User: My target is a PqqD family protein from Myxococcus: MDLDTLVPVTHLRVRRRRAEGQVHLILDNYYFDLDEGTDAVWRACDGVRTVAQVAEVLHSERGWALELARSITRDTLSAFAEQELVSLVAHPSTSNPSAGGETHE

The starting binder is a nanobody: DVQLVESGGGLVQPGGSLRLSCAASGFRISDHDMGWFRQAPGKEREFIGAIWDKFPTKYYAVSEKGRFTISRDNSKNTLYLQMNSLRPEDTAVYYCAALEDYGRLNPPESYMYWGQGTLVTVSS

Here is the predicted structure of the unmutated complex.
Amino acid sequence: MDLDTLVPVTHLRVRRRRAEGQVHLILDNYYFDLDEGTDAVWRACDGVRTVAQVAEVLHSERGWALELARSITRDTLSAFAEQELVSLVAHPSTSNPSAGGETHE
Amino acid sequence: DVQLVESGGGLVQPGGSLRLSCAASGFRISDHDMGWFRQAPGKEREFIGAIWDKFPTKYYAVSEKGRFTISRDNSKNTLYLQMNSLRPEDTAVYYCAALEDYGRLNPPESYMYWGQGTLVTVSS
């Protein structure tokens, strides 16, 4: 599974709060204190951007080298998914070469 | 060999504060997600909070919000739990733990390595 092509969709029950300069994500009986980089990843998850596109947002907005932005984004979104803060869903595909004929390779 | 040793437990009055330490050997705490748990008499082991190895991000049970703070000192290879505004229901054996691989941070089953615990008693 290519992580970069998936779309991170934030869980509807997750609340984001800022209190005393700290950002929290709250889900059920647990909360996460986010740093600025991790919060930037969360805020870039609009339910439309792929993981790769989220990394591009971090690259452009935070000035990180693109490979660093990709690494941070993949690690952060994998952790968010593992803790059920986001779902990583497949980007719809309507392209099917076999629908117009046979593909043989 | 990997070892985690908790210290700093003891008797403290309600409203008091206590800082627990968890000294690690055989691995670097900066390379692992680390967590704190507690177990009161007659109860299941309860998640308090955790800190990720790759980020300064911290994860806490809401019930302890604002009273307990996790930190670490990588130069001393030591994890800390600062506990403030202690109440009698905080009486428990406190454990630190380390995750070896990826996993959810709140279930104790995710953690490979455990300390033997330090007893905290909150009583007049």

How does it sit on the target?

Advisor: Structures and binding effects here are all predictions from modelled interfaces, not measurements. Numbering is sequential along each chain, not an antibody scheme.

Binder Lys58, Tyr60 and Val62 pair backbone to backbone with target Asp33, Tyr31 and Asn29, along a strand edge. In CDR2, Trp52 lies against target Phe32, Ala79 and Phe80, while Lys54 and Phe55 meet Asp75 on a target helix. CDR3 reaches target Glu82, Gln83, Glu84 and Tyr30. This design is our first reference, and any mutant that outranks the reference replaces it.

User: What does K58R do?

Advisor: Lys58 hydrogen-bonds to target Asp33 through the backbone. The mutant ranks about level, so lysine stays. Arginine keeps that bond and adds a salt bridge to the same aspartate, which apparently contributes little.

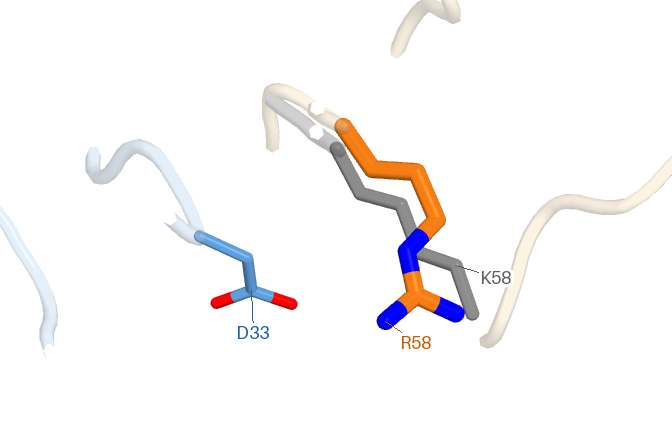
K58R beside target Asp33, with the old side chain gray, the new one orange and the target blue. Each close-up shows one of several predicted models, with close polar atoms joined by dashes; only those that persist from model to model count as bonds in the text.

User: And Y102P?

Advisor: Tyr102, in CDR3, only grazes target Glu82. The mutant is far more likely to bind, by the model, and becomes the reference. Proline makes equally little contact, though binder Thr57 gains a hydrogen bond to target Thr38. Removing the bulky ring may let the binder settle better.

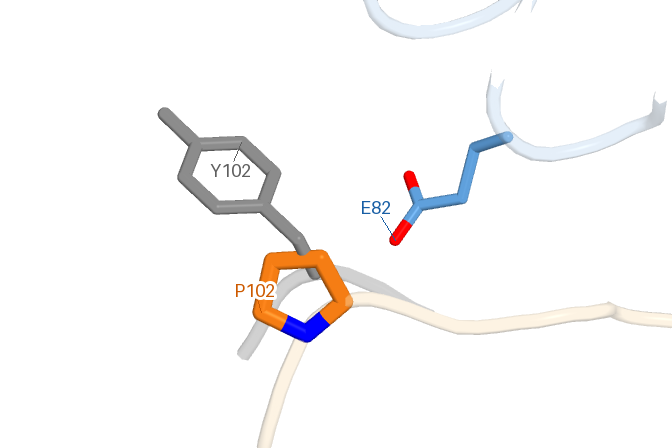
Y102P near target Glu82.

User: What about P56A?

Advisor: Pro56, in CDR2, rests on target Asp35. Alanine ranks far lower and is dropped. The model cannot place this mutant reliably; proline's rigid ring may be what holds the loop in shape.

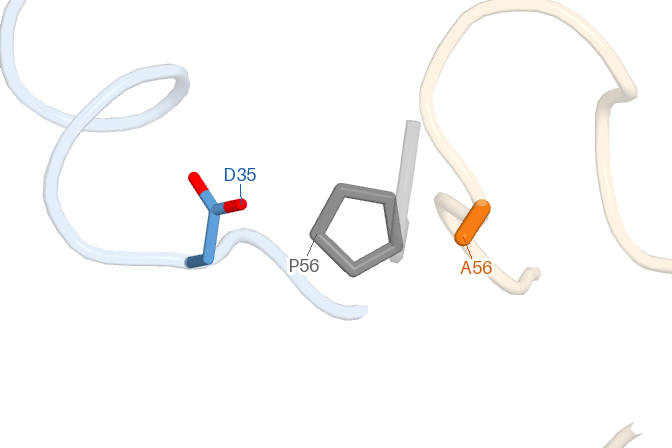
P56A with target Asp35.

User: How does R104P fare?

Advisor: Arg104, in CDR3, lies against target Glu84 and forms a salt bridge with it. The mutation is expected to reduce affinity sharply, so arginine remains. No dependable binding arrangement emerges. Proline removes the positive charge and restricts the backbone, and either could be responsible.

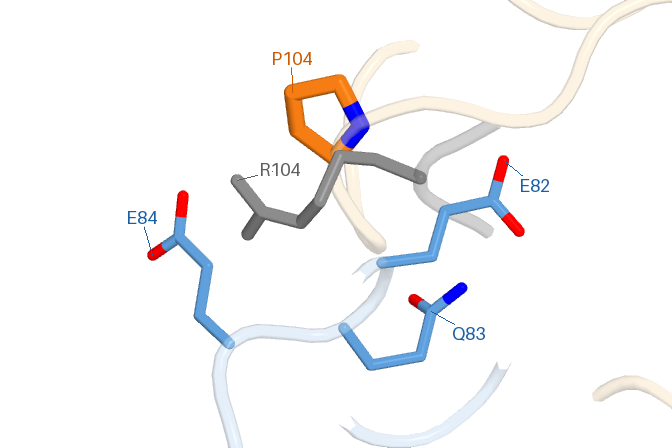
R104P laid onto the reference's pose, with target Glu82, Gln83 and Glu84.

User: What happens with F55I?

Advisor: Phe55 now covers target Asp75, Thr76 and Ala79. Isoleucine ranks far higher and joins the reference. It touches the same residues, while binder Thr57 gains contact with target Phe32 and binder Val62 loses target Tyr31. A compact branched side chain probably fits this helix face better than a ring.

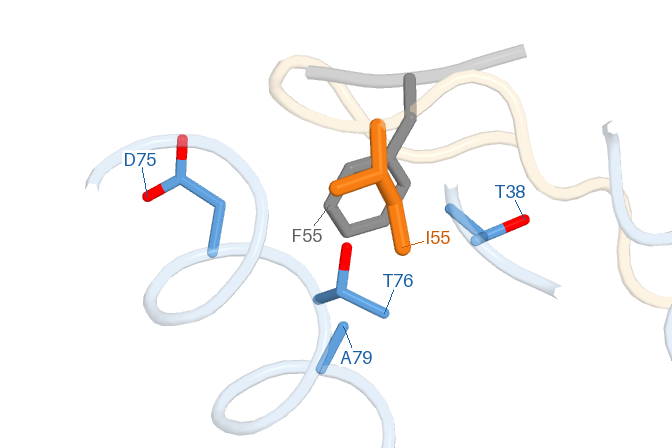
F55I with target Thr38, Asp75, Thr76 and Ala79.

User: Suppose I55F is combined with Y59H?

Advisor: Ile55 sits on that helix, and Tyr59, also in CDR2, on target Tyr30 and Phe32. By the model, the pair is much less likely to bind, and is discarded. Phe55 trades target Ala79 for Thr38, and His59 loses target Tyr30. The previous mutant suggests that restoring phenylalanine is costly; histidine's share is unknown.

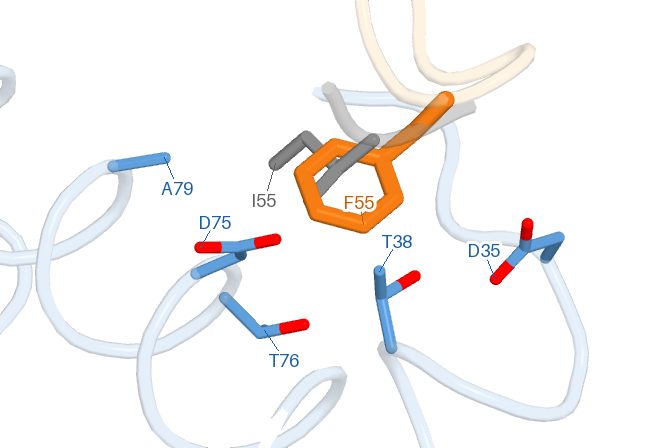
I55F with target Asp35, Thr38, Asp75, Thr76 and Ala79.

User: And T57D?

Advisor: Thr57, in CDR2, touches target Phe32 and Leu34 and hydrogen-bonds to Thr38. Expected affinity is about unchanged, so the reference stands. Aspartate keeps that bond and adds one to target Asp35's backbone, but leaves Phe32. The polar gain may offset the lost packing.

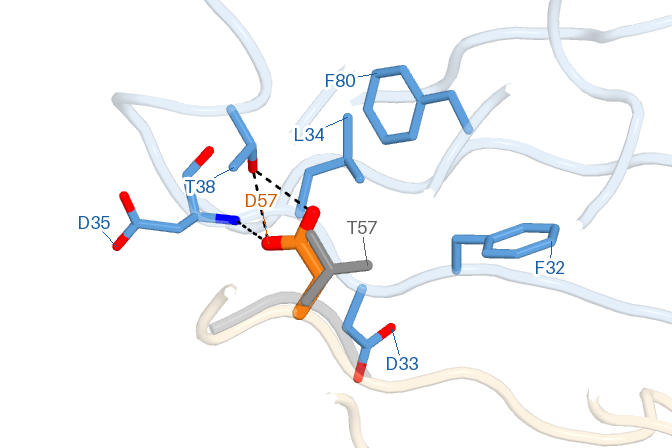
T57D among target Phe32, Asp33, Leu34, Asp35, Thr38 and Phe80.

User: What about K54R with P56R?

Advisor: Lys54 leans on target Asp75, and Pro56 on target Asp35. This mutant ranks far lower and is set aside. Yet both arginines form salt bridges, Arg54 with target Glu82 and Arg56 with target Asp35. Losing proline's shape is a plausible cause, given P56A, though Arg54 could contribute.

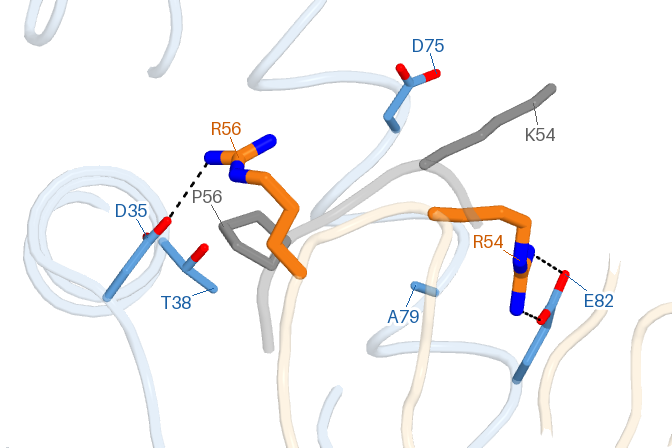
K54R and P56R with target Asp35, Thr38, Asp75, Ala79 and Glu82.

User: What does G103N do?

Advisor: The backbone of Gly103, in CDR3, hydrogen-bonds to target Gln83. Asparagine is expected to reduce affinity greatly, so glycine stays. The bond disappears, leaving only faint contact with target Glu82 and Gln83, and binder Thr57 loses packing. This close approach probably needs glycine's small size or flexibility.

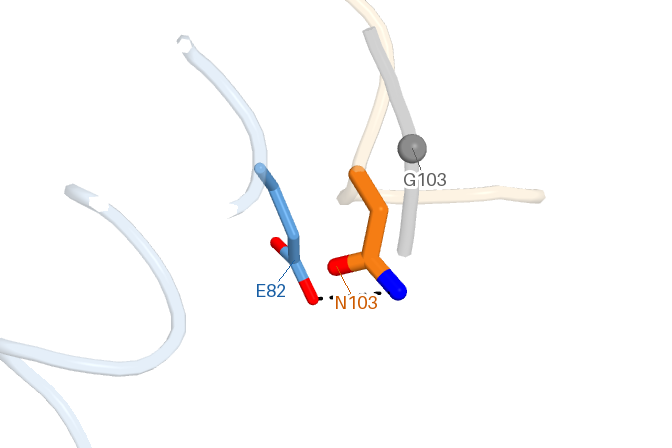
G103N near target Glu82.

User: How about W52F with T57V?

Advisor: Trp52 contacts target Phe32, Ala79 and Gln83; Thr57 meets target Phe32, Leu34 and Thr38. The pair ranks higher, and both carry forward. Phe52 keeps tryptophan's partners, Val57 replaces the hydrogen bond to target Thr38 with packing, and binder Gly103 gains a backbone bond to target Glu82. Valine may suit these largely nonpolar surroundings, but neither mutation can be credited alone.

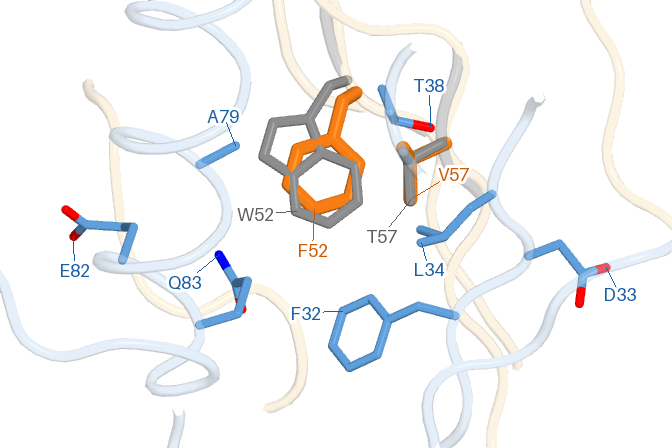
W52F and T57V with target Phe32, Leu34, Thr38, Ala79 and Gln83.

User: And S110E with Y111W?

Advisor: Neither CDR3 residue contacts the target consistently. The model makes this mutant far less likely to bind, and it is dropped. The new side chains make no lasting contact either, but binder Ala61 and Asn106 both lose target Tyr30. That suggests an indirect effect on loop shape.

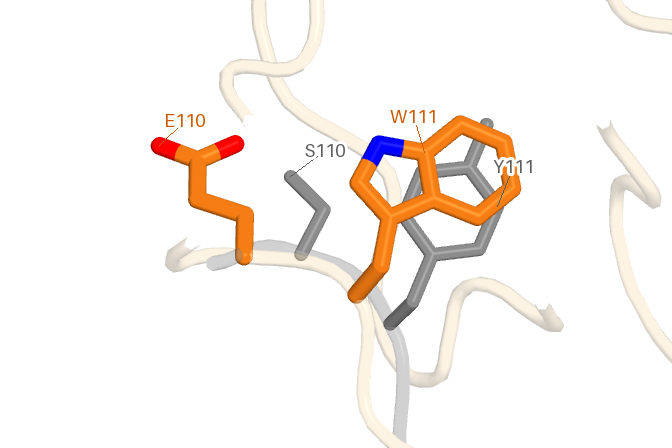
S110E and Y111W, with no target residue close enough to draw.

User: What happens with F52L?

Advisor: Phe52 lies against target Phe32, Ala79 and Gln83. The ranking hardly moves, and phenylalanine stays. Leucine retains only Phe32 of those partners, while binder Tyr59 picks up target Tyr31 and Gln83, perhaps compensating.

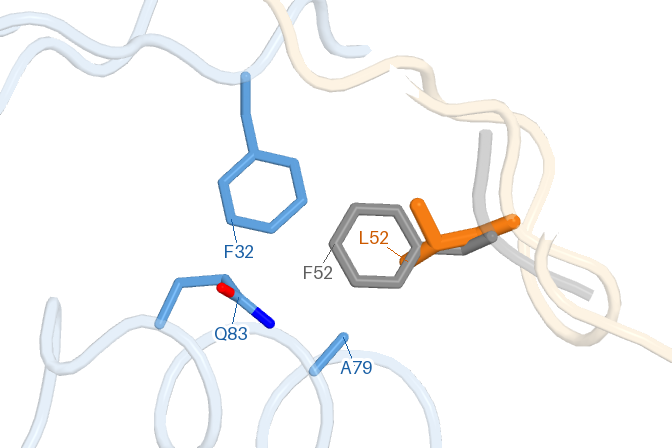
F52L with target Phe32, Ala79 and Gln83.

User: What about D101G with P102T?

Advisor: In CDR3, Asp101 has no lasting target contact and Pro102 just brushes target Glu82. The mutant is about as likely to bind, by the model, so the reference holds. Contacts are unchanged. The earlier gain at 102 may therefore owe more to removing tyrosine than to proline itself.

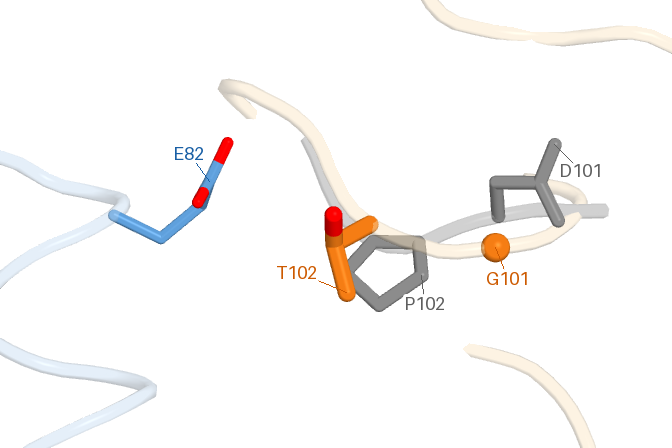
D101G and P102T near target Glu82.

User: And K54N?

Advisor: Lys54 touches target Asp75. Asparagine ranks about the same and is not adopted. It keeps the contact, suggesting that positive charge is dispensable here.

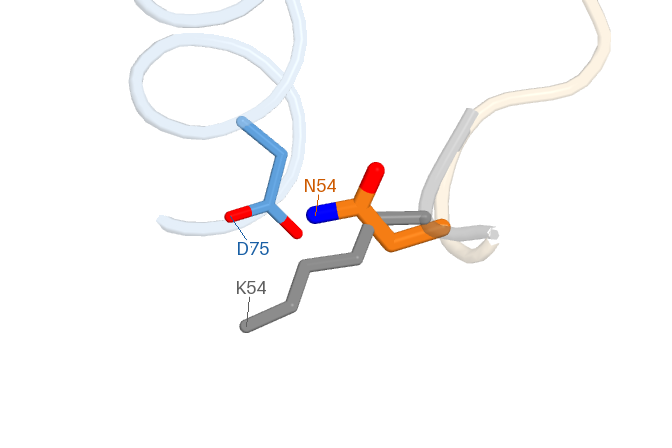
K54N beside target Asp75.

User: How does Y59D with N106G fare?

Advisor: Tyr59 rests on target Tyr30 and Phe32, and Asn106, in CDR3, both contacts and hydrogen-bonds to that Tyr30. The pair is expected to reduce affinity and is rejected. Asp59 keeps both partners, but Gly106 scarcely reaches target Tyr30, and binder Ala61 loses it. Thinner packing or a charge beside aromatic rings could each be to blame.

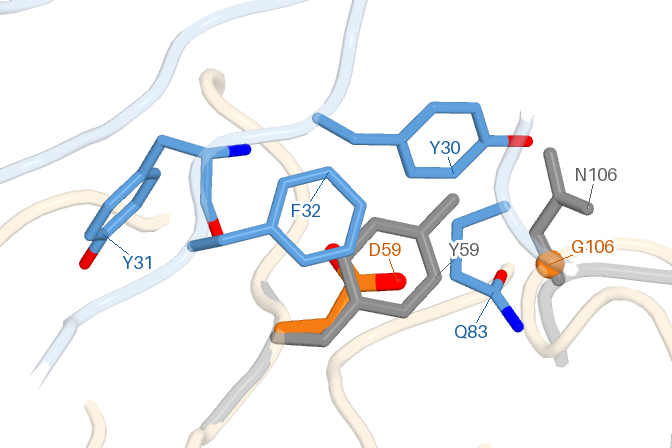
Y59D and N106G with target Tyr30, Tyr31, Phe32 and Gln83.

User: What about H32Y with M112T?

Advisor: Binder His32, in CDR1, and Met112, in CDR3, have no regular partner on the target. Predicted affinity is essentially unaltered, and the reference remains. The replacements also stay off the interface, which probably explains it.

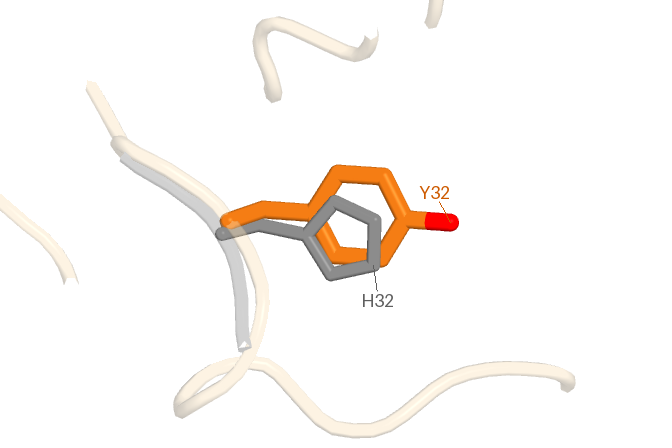
H32Y, with no target residue close enough to draw.

User: And V57S with Y59F?

Advisor: Val57 nestles against target Phe32, Leu34 and Thr38, and Tyr59 against target Tyr30 and Phe32. This mutant ranks lower, so neither is kept. Phe59 preserves its contacts, whereas Ser57 exchanges its packing for a hydrogen bond to target Asp33's backbone. That lost packing is a likely cause, though tyrosine's missing hydroxyl may also matter.

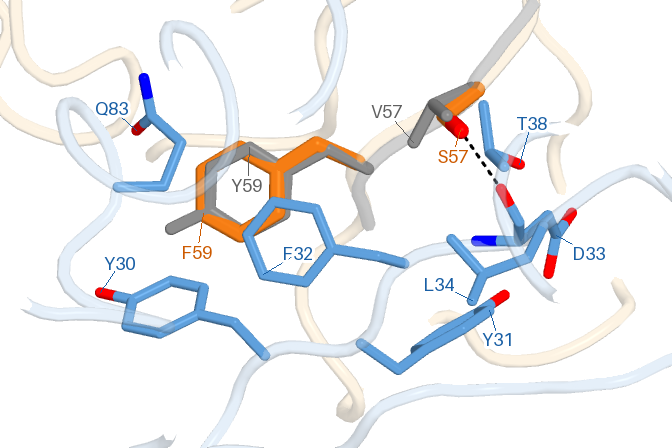
V57S and Y59F with target Tyr30, Phe32, Asp33, Leu34 and Thr38.

User: What does N106L do?

Advisor: Asn106 lies against target Tyr30 and hydrogen-bonds to it. The two designs rank alike, leaving asparagine in place. Leucine loses the bond but keeps the packing, which seems to be enough.

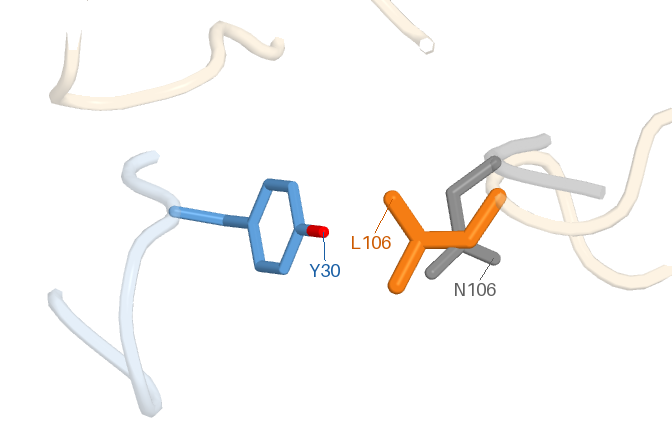
N106L beside target Tyr30.

User: And V57I?

Advisor: Val57 contacts target Phe32, Leu34 and Thr38. With isoleucine the binder is less likely to bind, by the model, so valine stays. Ile57 keeps those partners and also reaches target Phe80. The contacts alone do not explain the drop; the extra carbon may crowd the site.

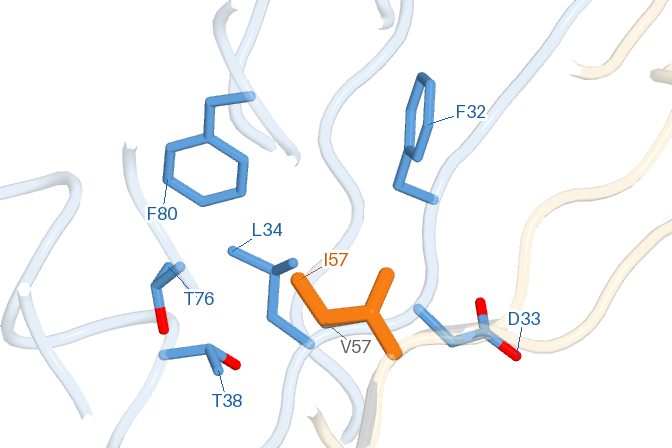
V57I among target Phe32, Leu34, Thr38, Thr76 and Phe80.

User: Which design is best overall, and what does this target want?

Advisor: The best carries W52F, F55I, T57V and Y102P. It ranks far above the start, with a confidently predicted interface.

Its sequence is: DVQLVESGGGLVQPGGSLRLSCAASGFRISDHDMGWFRQAPGKEREFIGAIFDKIPVKYYAVSEKGRFTISRDNSKNTLYLQMNSLRPEDTAVYYCAALEDPGRLNPPESYMYWGQGTLVTVSS

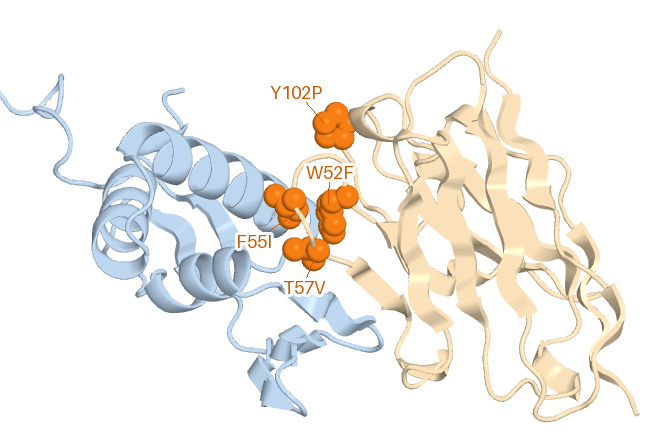
The final complex, with the target pale blue, the binder pale orange and side chains that differ from the start as orange spheres.

The predictions favor a binder that holds both the target's strand edge and its helix. Binder residues 58, 60 and 62 supply the backbone pairing, while Phe47, Tyr59, Ala61 and Asn106 gather around target Tyr30. Leucine also serves at 106, and Tyr59 is the safe choice, though it is never varied alone.

In CDR2, they favor moderate hydrophobic side chains: phenylalanine or leucine at 52 against target Phe32, isoleucine at 55 on the helix, proline at 56, and valine at 57 beside target Leu34 and Thr38. In CDR3, they favor a small residue at 102, glycine at 103 for backbone bonds to target Glu82 and Gln83, and arginine at 104 opposite target Glu84.

They disfavor Phe55, Tyr102 and Ile57 in the binder, the tested replacements of Pro56, Gly103 and Arg104, and S110E with Y111W, even though that pair lies off the interface. Added salt bridges do not by themselves raise predicted affinity; side-chain fit and loop shape appear to matter more.